Fitting a helical minibinder to an AsnC-type protein

A surface that mixes exposed hydrocarbon with charges of both signs poses a double problem: a binder must cover the greasy parts while giving the charged groups and backbone suitable partners. This site, on an HTH AsnC-type domain-containing protein, combines an acidic helix, strands bearing nonpolar side chains, and a loop with a lysine. All structures and effects on binding described here come from computation, and none has been measured.

The target sequence is: MSDSRTLALDEIDRQLIAALQINARESVATLARQLGIARTTVTSRIARLEKSKVISGYGVRLGQRVIDGGLQAYVGITVQPRAGREIVRRLSAMGQVQQLCAVSGEFDYVAWLRSDSPEQLDQLLDQIGSLEGVEKTTTSIILSSKVDRGQPV

The starting binder, 91 residues long, is: SESDEDALEKARRILEAIEEAREEGEDEVEIGERFGGPSSRVFYILLSQLAEILEQPDPDKEDIKRILELLKELAKKNPRYEEIKKILDLQ

Folding the sequences together gives this model.
Amino acid sequence: MSDSRTLALDEIDRQLIAALQINARESVATLARQLGIARTTVTSRIARLEKSKVISGYGVRLGQRVIDGGLQAYVGITVQPRAGREIVRRLSAMGQVQQLCAVSGEFDYVAWLRSDSPEQLDQLLDQIGSLEGVEKTTTSIILSSKVDRGQPV
Amino acid sequence: SESDEDALEKARRILEAIEEAREEGEDEVEIGERFGGPSSRVFYILLSQLAEILEQPDPDKEDIKRILELLKELAKKNPRYEEIKKILDLQ
Repeated sequence: MSDSRTLALDEIDRQLIAALQINARESVATLARQLGIARTTVTSRIARLEKSKVISGYGVRLGQRVIDGGLQAYVGITVQPRAGREIVRRLSAMGQVQQLCAVSGEFDYVAWLRSDSPEQLDQLLDQIGSLEGVEKTTTSIILSSKVDRGQPV
Repeated sequence: SESDEDALEKARRILEAIEEAREEGEDEVEIGERFGGPSSRVFYILLSQLAEILEQPDPDKEDIKRILELLKELAKKNPRYEEIKKILDLQ
């Protein structure tokens, strides 16, 4: 959000965003009814939120049957001084890296990985650990999802 | 299928088999290749997580069962896993 234009979201904007986070395919008619506003207001507000990049895109949530067919892992990564930019670039190019965060504390980065098999995950972990500038990786395989409320905000 | 008590017993026997290999002088590379094969890194991650879970006062049996399922997948691809295959009821 580098634009100095107003980013003040009113209550209607926040309610629209919340509703779309629950069901991004919800109809304009239903949103208008739920919020007690005109359909034209729903349409113009969503368009503004998209144009201003407050809404940067939409995604899908995968069902448990799909998730159970593979493996997920979190990897903590520590890097040598000044290696972070290149490592982020390389990790961002790996399709199995679902999320990559710079963090404080013991690690410099944490990555969320998804693989189709233990062999594929092993190859991915080897690939990450072999990147120049990576000092240490610490992996935890996700065994079950106890709570899942979707994407972080 | 697998009862909670069966899963706990299998988990303990797997960790015991690994410890026995160490006591017999196998190093970690030999153990990883023998039991993990092409997936030795994932094998050791799973063993570490299993050991941590079993140290808890009330281990989550569904997590243990998930680890055992993943170890079964690894064992099916490694013909040298005779003791682990028997513990996991594999052919």

In the starting model, the binder's third helix sets R41 and V42 against the target helix spanning P118 to D126, and I45, L46 and Q49 against the target strand at I141. Binder residues D60, D63, R66 and I67 meet the target loop from L143 to K146, while further along the fourth helix, L70 and L74 cover target L71 and P118. Each variant is made from, and compared with, the best design so far, called the incumbent. Edits always refer to binder residues.

The first variant, I45->V with R66->H, gives a predicted loss. Valine still touches target T139 and I141, but has less hydrocarbon to offer them. Histidine stays against target L143 and hydrogen-bonds to its backbone, replacing the arginine's bond to the backbone of target G70. Either shortening could be responsible.

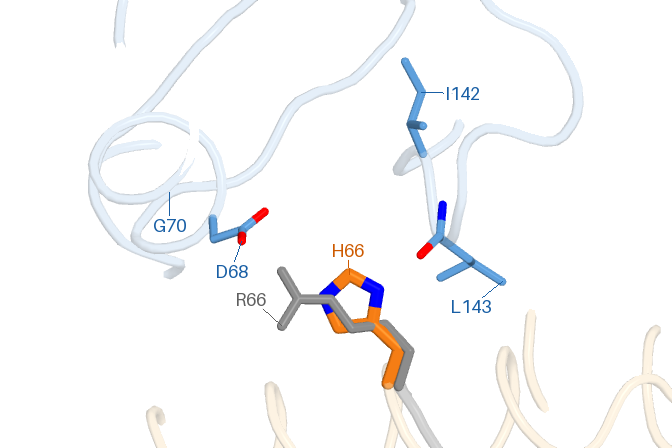
R66->H beside target D68, G70, I142 and L143, with the old side chain gray, the new one orange and the target's residues blue. Only one of the repeated predictions is pictured each time, with dashes for its possible hydrogen bonds; the discussion ignores those that don't recur across predictions.

The pair R41->E and D63->R is computed to be unfavorable. R41 forms a salt bridge with target D126, whereas glutamate brings negative charge close to both D122 and D126. At position 63, arginine gives up the hydrogen bond to target S144 and the salt bridge to K146, and binder D60 loses its bridge to K146 too. Both reversals put like charges together, a likely reason for the loss.

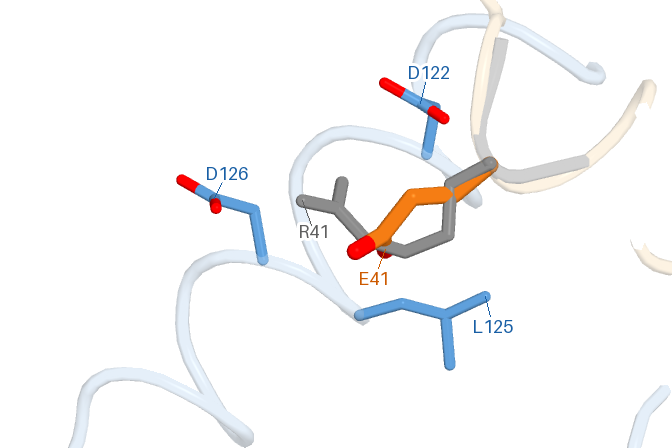
R41->E with target D122, L125 and D126.

With L70->R and L74->I, both in the fourth helix, the predicted effect is negative. The arginine remains against target L71 and adds hydrogen bonds to the backbone of target D68 and G70, while binder R66 trades its bond to G70 for a salt bridge with D68. Isoleucine keeps the contact with target P118. These contacts do not explain the loss, a reminder that extra polar bonds need not improve a design.

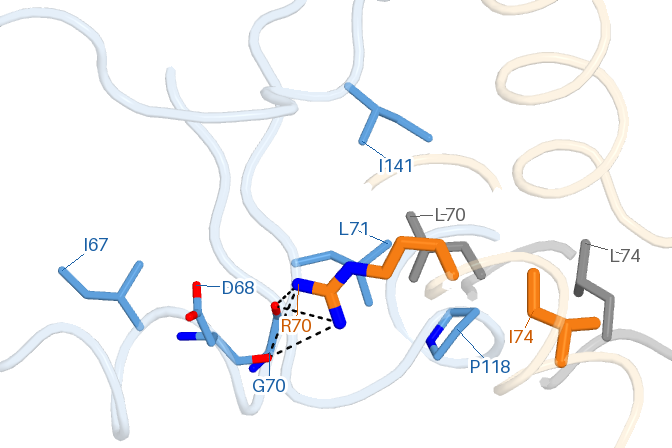
L70->R and L74->I near target D68, G70, L71 and P118.

A variant carrying S39->Y, D63->K and E73->W is inferior by the score. The model cannot place it reliably, so its contacts are unknown. S39 and E73 only graze the area around target P118, where large rings may be hard to fit, and lysine at 63 would face target K146 with the same charge.

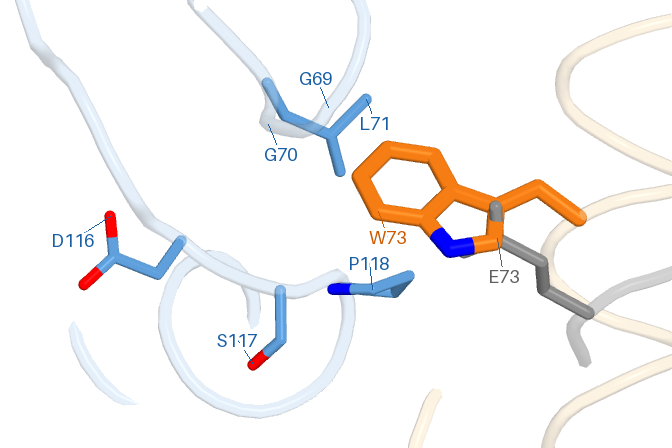
E73->W with target L71, D116, S117 and P118.

Combining V42->I and R66->S leaves the prediction essentially unchanged. Isoleucine covers target P118, L121 and D122 as valine does, although the backbone hydrogen bonds from binder positions 41 and 42 to D122 disappear. Serine bonds to the backbone of target L143, and binder E62 picks up a salt bridge with K146. Gains and losses may cancel, and the incumbent stays.

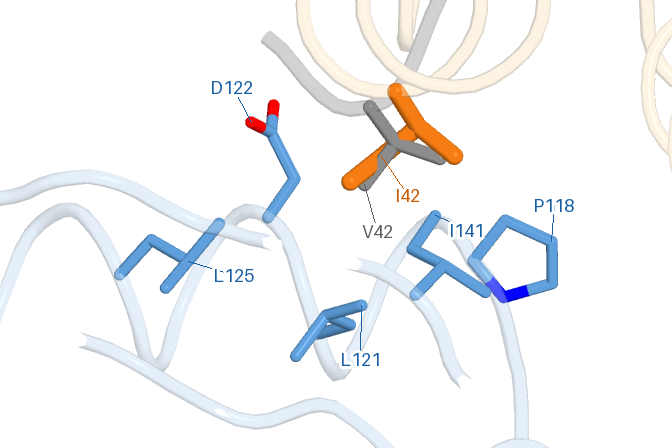
V42->I among target P118, L121, D122, L125 and I141.

L46->Q together with L74->P produces a large predicted loss, with no dependable bound arrangement. The two leucines cover target I141 and P118, respectively. Glutamine would put a polar amide on a nonpolar patch, and proline, which lacks a backbone NH, could disrupt the fourth helix.

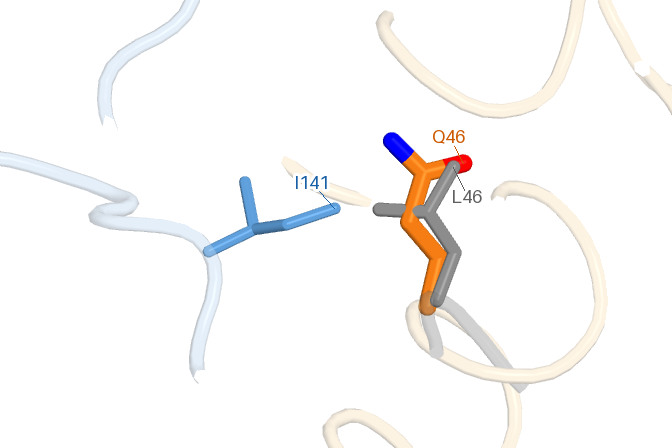
L46->Q next to target I141.

The predicted effect of I45->F and D60->E is strongly negative, and the binder's position becomes uncertain. I45 lies on target T139 and I141, where a phenyl ring may be too bulky. Glutamate retains the charge that pairs loop residue D60 with target K146, so the ring is the more natural suspect, though the edits are not tested separately.

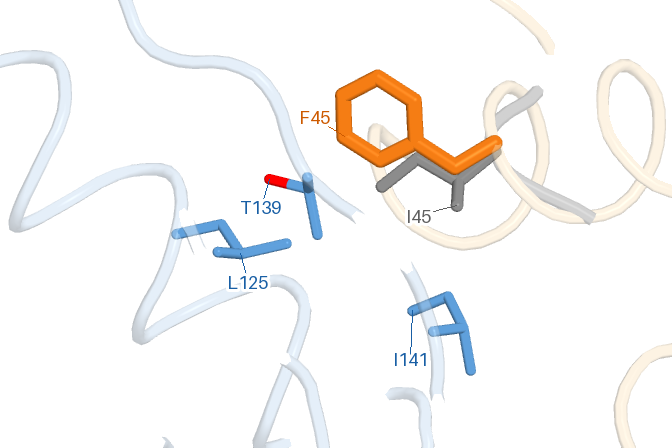
I45->F with target L125, T139 and I141.

Next come Q49->F, L70->W and E73->R, which together are computed to be highly unfavorable. No trustworthy complex emerges. Phenylalanine cannot reproduce the hydrogen bond from Q49 to the backbone of target I141, and tryptophan may crowd target L71. The share due to position 73, at the fringe near target P118, is unknown.

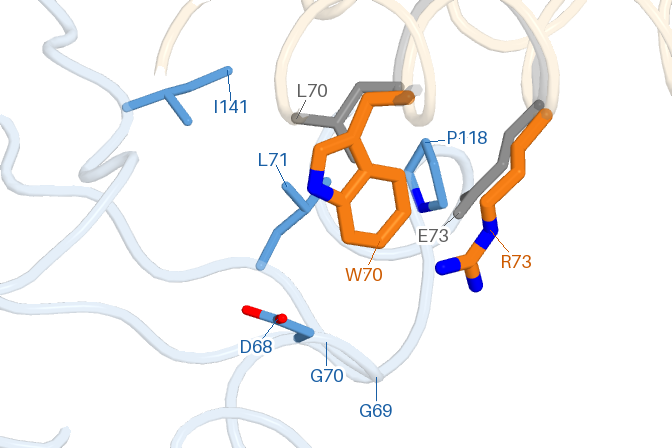
L70->W and E73->R near target G70, L71, P118 and I141.

R13->E with S40->G yields a predicted gain and becomes the incumbent. Position 13, in the first helix, has no lasting target contact in either form. At the start of the third helix, S40 merely brushes target D122, whereas G40 hydrogen-bonds to it through the backbone, and binder R41 shifts its packing from L125 to D122. The first turn of a helix has free NH groups that suit a carboxylate, and glycine may let D122 approach them. A contribution from E13 cannot be excluded.

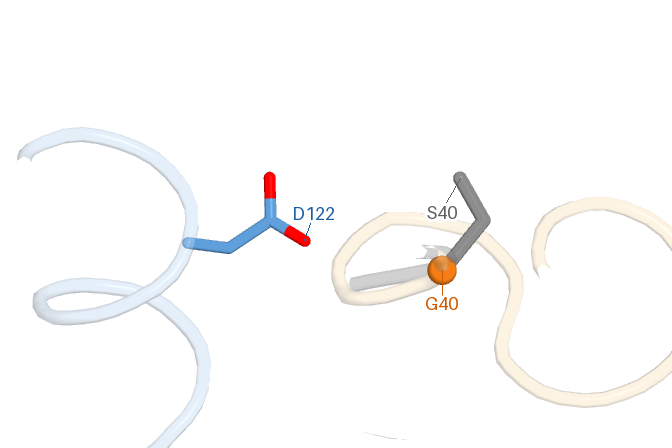
S40->G beside target D122.

Against this new incumbent, R41->K with D63->F is far inferior by the score, and the model finds no convincing placement. Lysine preserves the positive charge facing target D122 and D126. Phenylalanine, however, can neither hydrogen-bond to target S144 nor pair with K146, which makes it the more plausible cause.

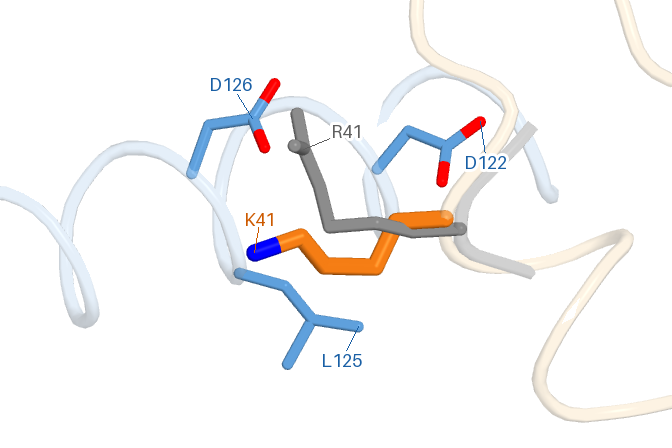
R41->K facing target D122, L125 and D126.

Introducing L46->W and K77->F brings a large predicted loss, again without a reliable complex. Tryptophan is much larger than the leucine resting on target I141. In the incumbent, K77 of the fourth helix forms a salt bridge with target E119, which phenylalanine cannot make. Crowding and the missing charge could both matter.

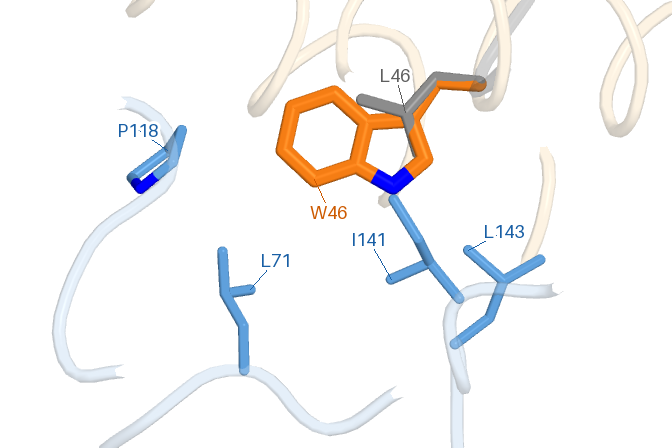
L46->W among target L71, P118, I141 and L143.

For P38->S and S39->A, in the loop before the third helix, the predicted effect is positive, and both are carried forward. S38 only skims target E119 and D122, but A39 rests on P118 and E119, where serine rested on P118 alone. Binder R41 regains its contact with target L125 and bonds to the backbone of D122, while V42 picks up P118. Removing the proline's constraint and presenting a small methyl group may together help the loop settle.

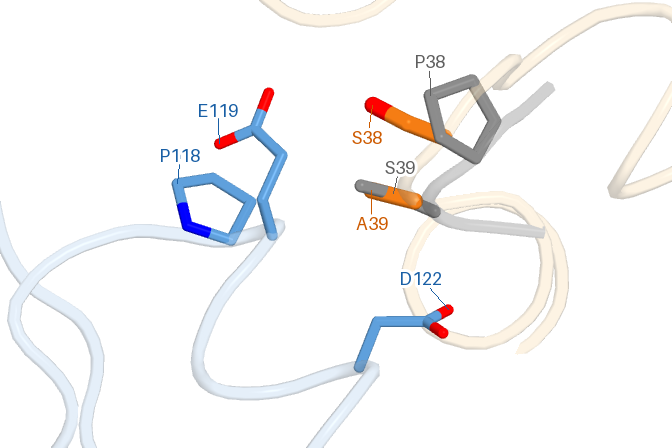
P38->S and S39->A with target P118, E119 and D122.

The combination of V42->I, I45->L and D60->S is computed to be unfavorable. I42 lacks the contact that valine now makes with target I141, while L45 keeps the same partners as isoleucine. Serine cannot sustain the salt bridge to target K146, although binder E62 forms one instead. Altered packing or the loss of D60's charge could account for the result.

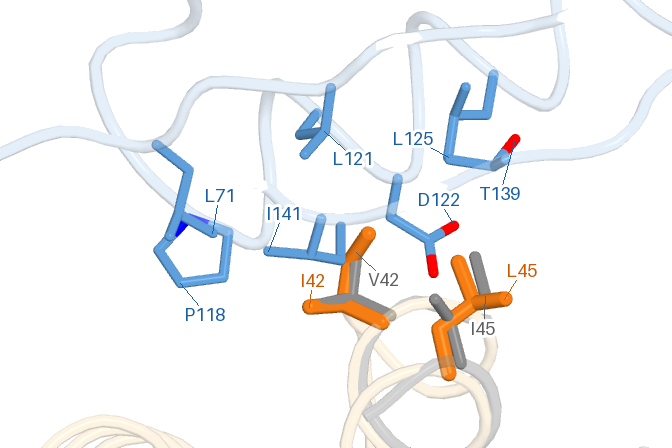
V42->I and I45->L near target P118, L121, D122, T139 and I141.

E9->S with R41->K is inferior by the score. Position 9, in the first helix, makes no persistent contact with the target. Lysine keeps the salt bridges to target D122 and D126, but loses the arginine's contact with L125 and its bond to the D122 backbone. Binder V42 also leaves target I141. These losses might matter, as might an indirect effect of S9.

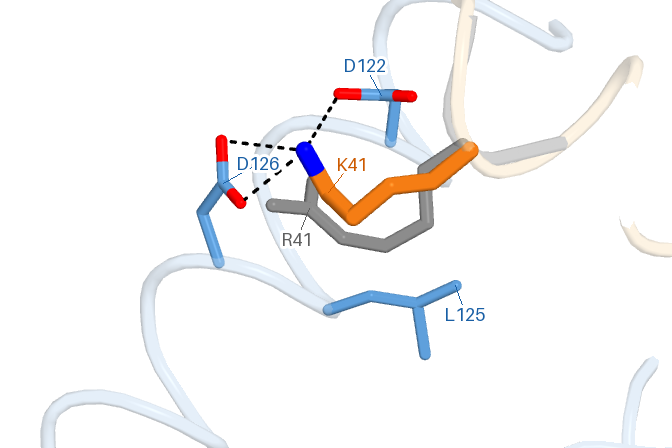
R41->K alongside target D122, L125 and D126.

A variant with R41->K, L74->I and Q91->N is superior by the score and takes over as incumbent. Lysine makes the same contacts as in the preceding variant, so they cannot explain the opposite outcome. I74 stays on target P118, which binder E73 now also touches, and the terminal residue 91 remains without a regular partner. A better fit around P118 is possible, but L74->I also appeared in an earlier predicted loss, so the credit belongs to the combination.

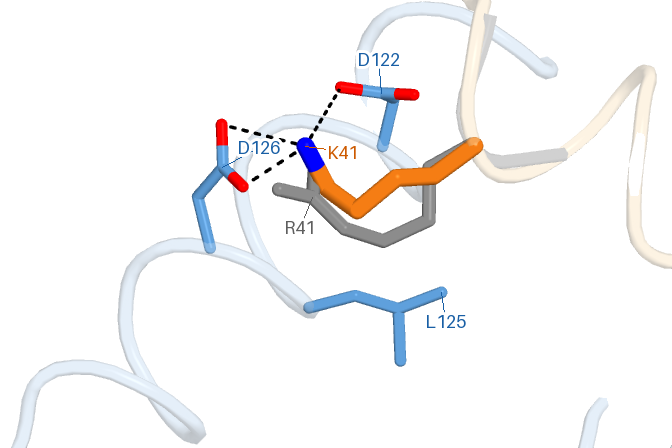
R41->K and target D122, L125 and D126.

A39->K paired with R66->K gives a large predicted loss. Lysine at 39 loses the alanine's contacts with target P118 and E119, and binder G40 no longer hydrogen-bonds to D122. K66 touches target L143 just as arginine does. The contacts therefore point toward position 39, suggesting that a close fit matters more there than a positive charge near the target's acids.

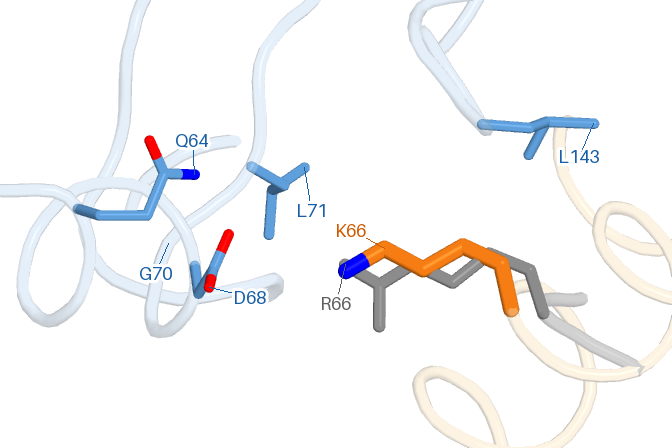
R66->K with target Q64, D68, G70, L71 and L143.

D6->E and L15->D have no appreciable predicted effect, and neither is kept. Both lie in the first helix and make no sustained target contact before or after. This says little about whether the binder would fold as well with aspartate in place of leucine.

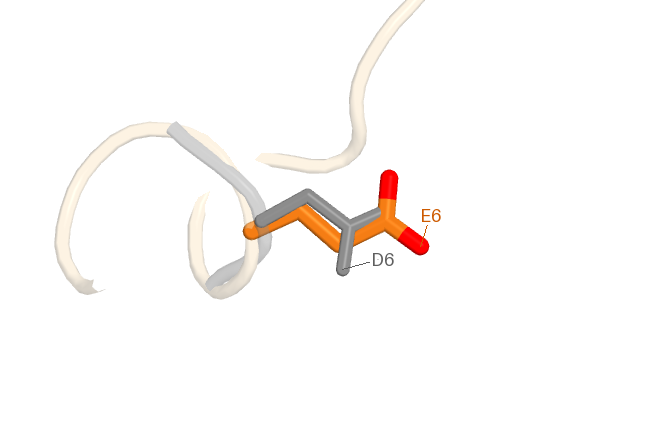
D6->E, with no target residue close enough to be drawn.

With I67->V and L70->I, the variant is about level with the incumbent by the score and does not replace it. Valine still touches target L143, and isoleucine still touches target L71. These positions appear to tolerate modest changes of shape that preserve their aliphatic character.

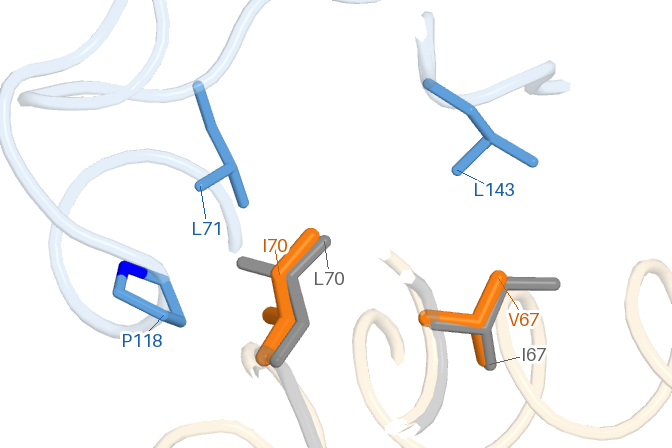
I67->V and L70->I with target L71, P118 and L143.

The best design overall carries R13->E, P38->S, S39->A, S40->G, R41->K, L74->I and Q91->N. It is computed to be far superior to the starting binder, and its interface is modelled with confidence.

Its sequence is: SESDEDALEKAREILEAIEEAREEGEDEVEIGERFGGSAGKVFYILLSQLAEILEQPDPDKEDIKRILELLKEIAKKNPRYEEIKKILDLN

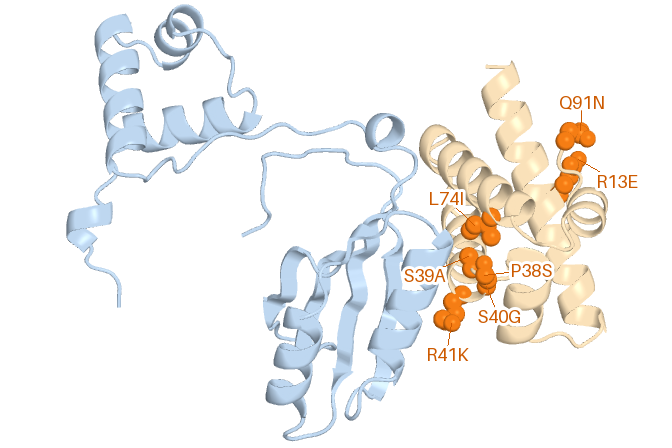
The final complex, with the target pale blue, the binder pale orange and the side chains that differ from the start as orange spheres.

Against the target's acidic helix, the predictions favor small residues at binder positions 39 and 40, with alanine resting on P118 and E119 and the backbone of positions 40 to 42 hydrogen-bonding to D122. They favor a positive side chain at 41 for target D122 and D126, with no clear preference between lysine and arginine. Binder K77 supplies a matching charge for E119.

Across the nonpolar surface, they favor moderately sized aliphatic side chains: binder V42 on target L121, I45 and L46 on I141, I67 on L143, L70 on L71, and I74 on P118. Binder Q49 provides a hydrogen bond to the target strand's backbone, and the aspartates at 60 and 63 pair with target K146, with D63 also bonding to S144.

The predictions disfavor like charges facing each other, long side chains at 39, aromatic rings at the aliphatic positions or in place of these polar partners, and proline within the fourth helix. Because every variant combines edits, these preferences are inferences from the pattern of computed outcomes.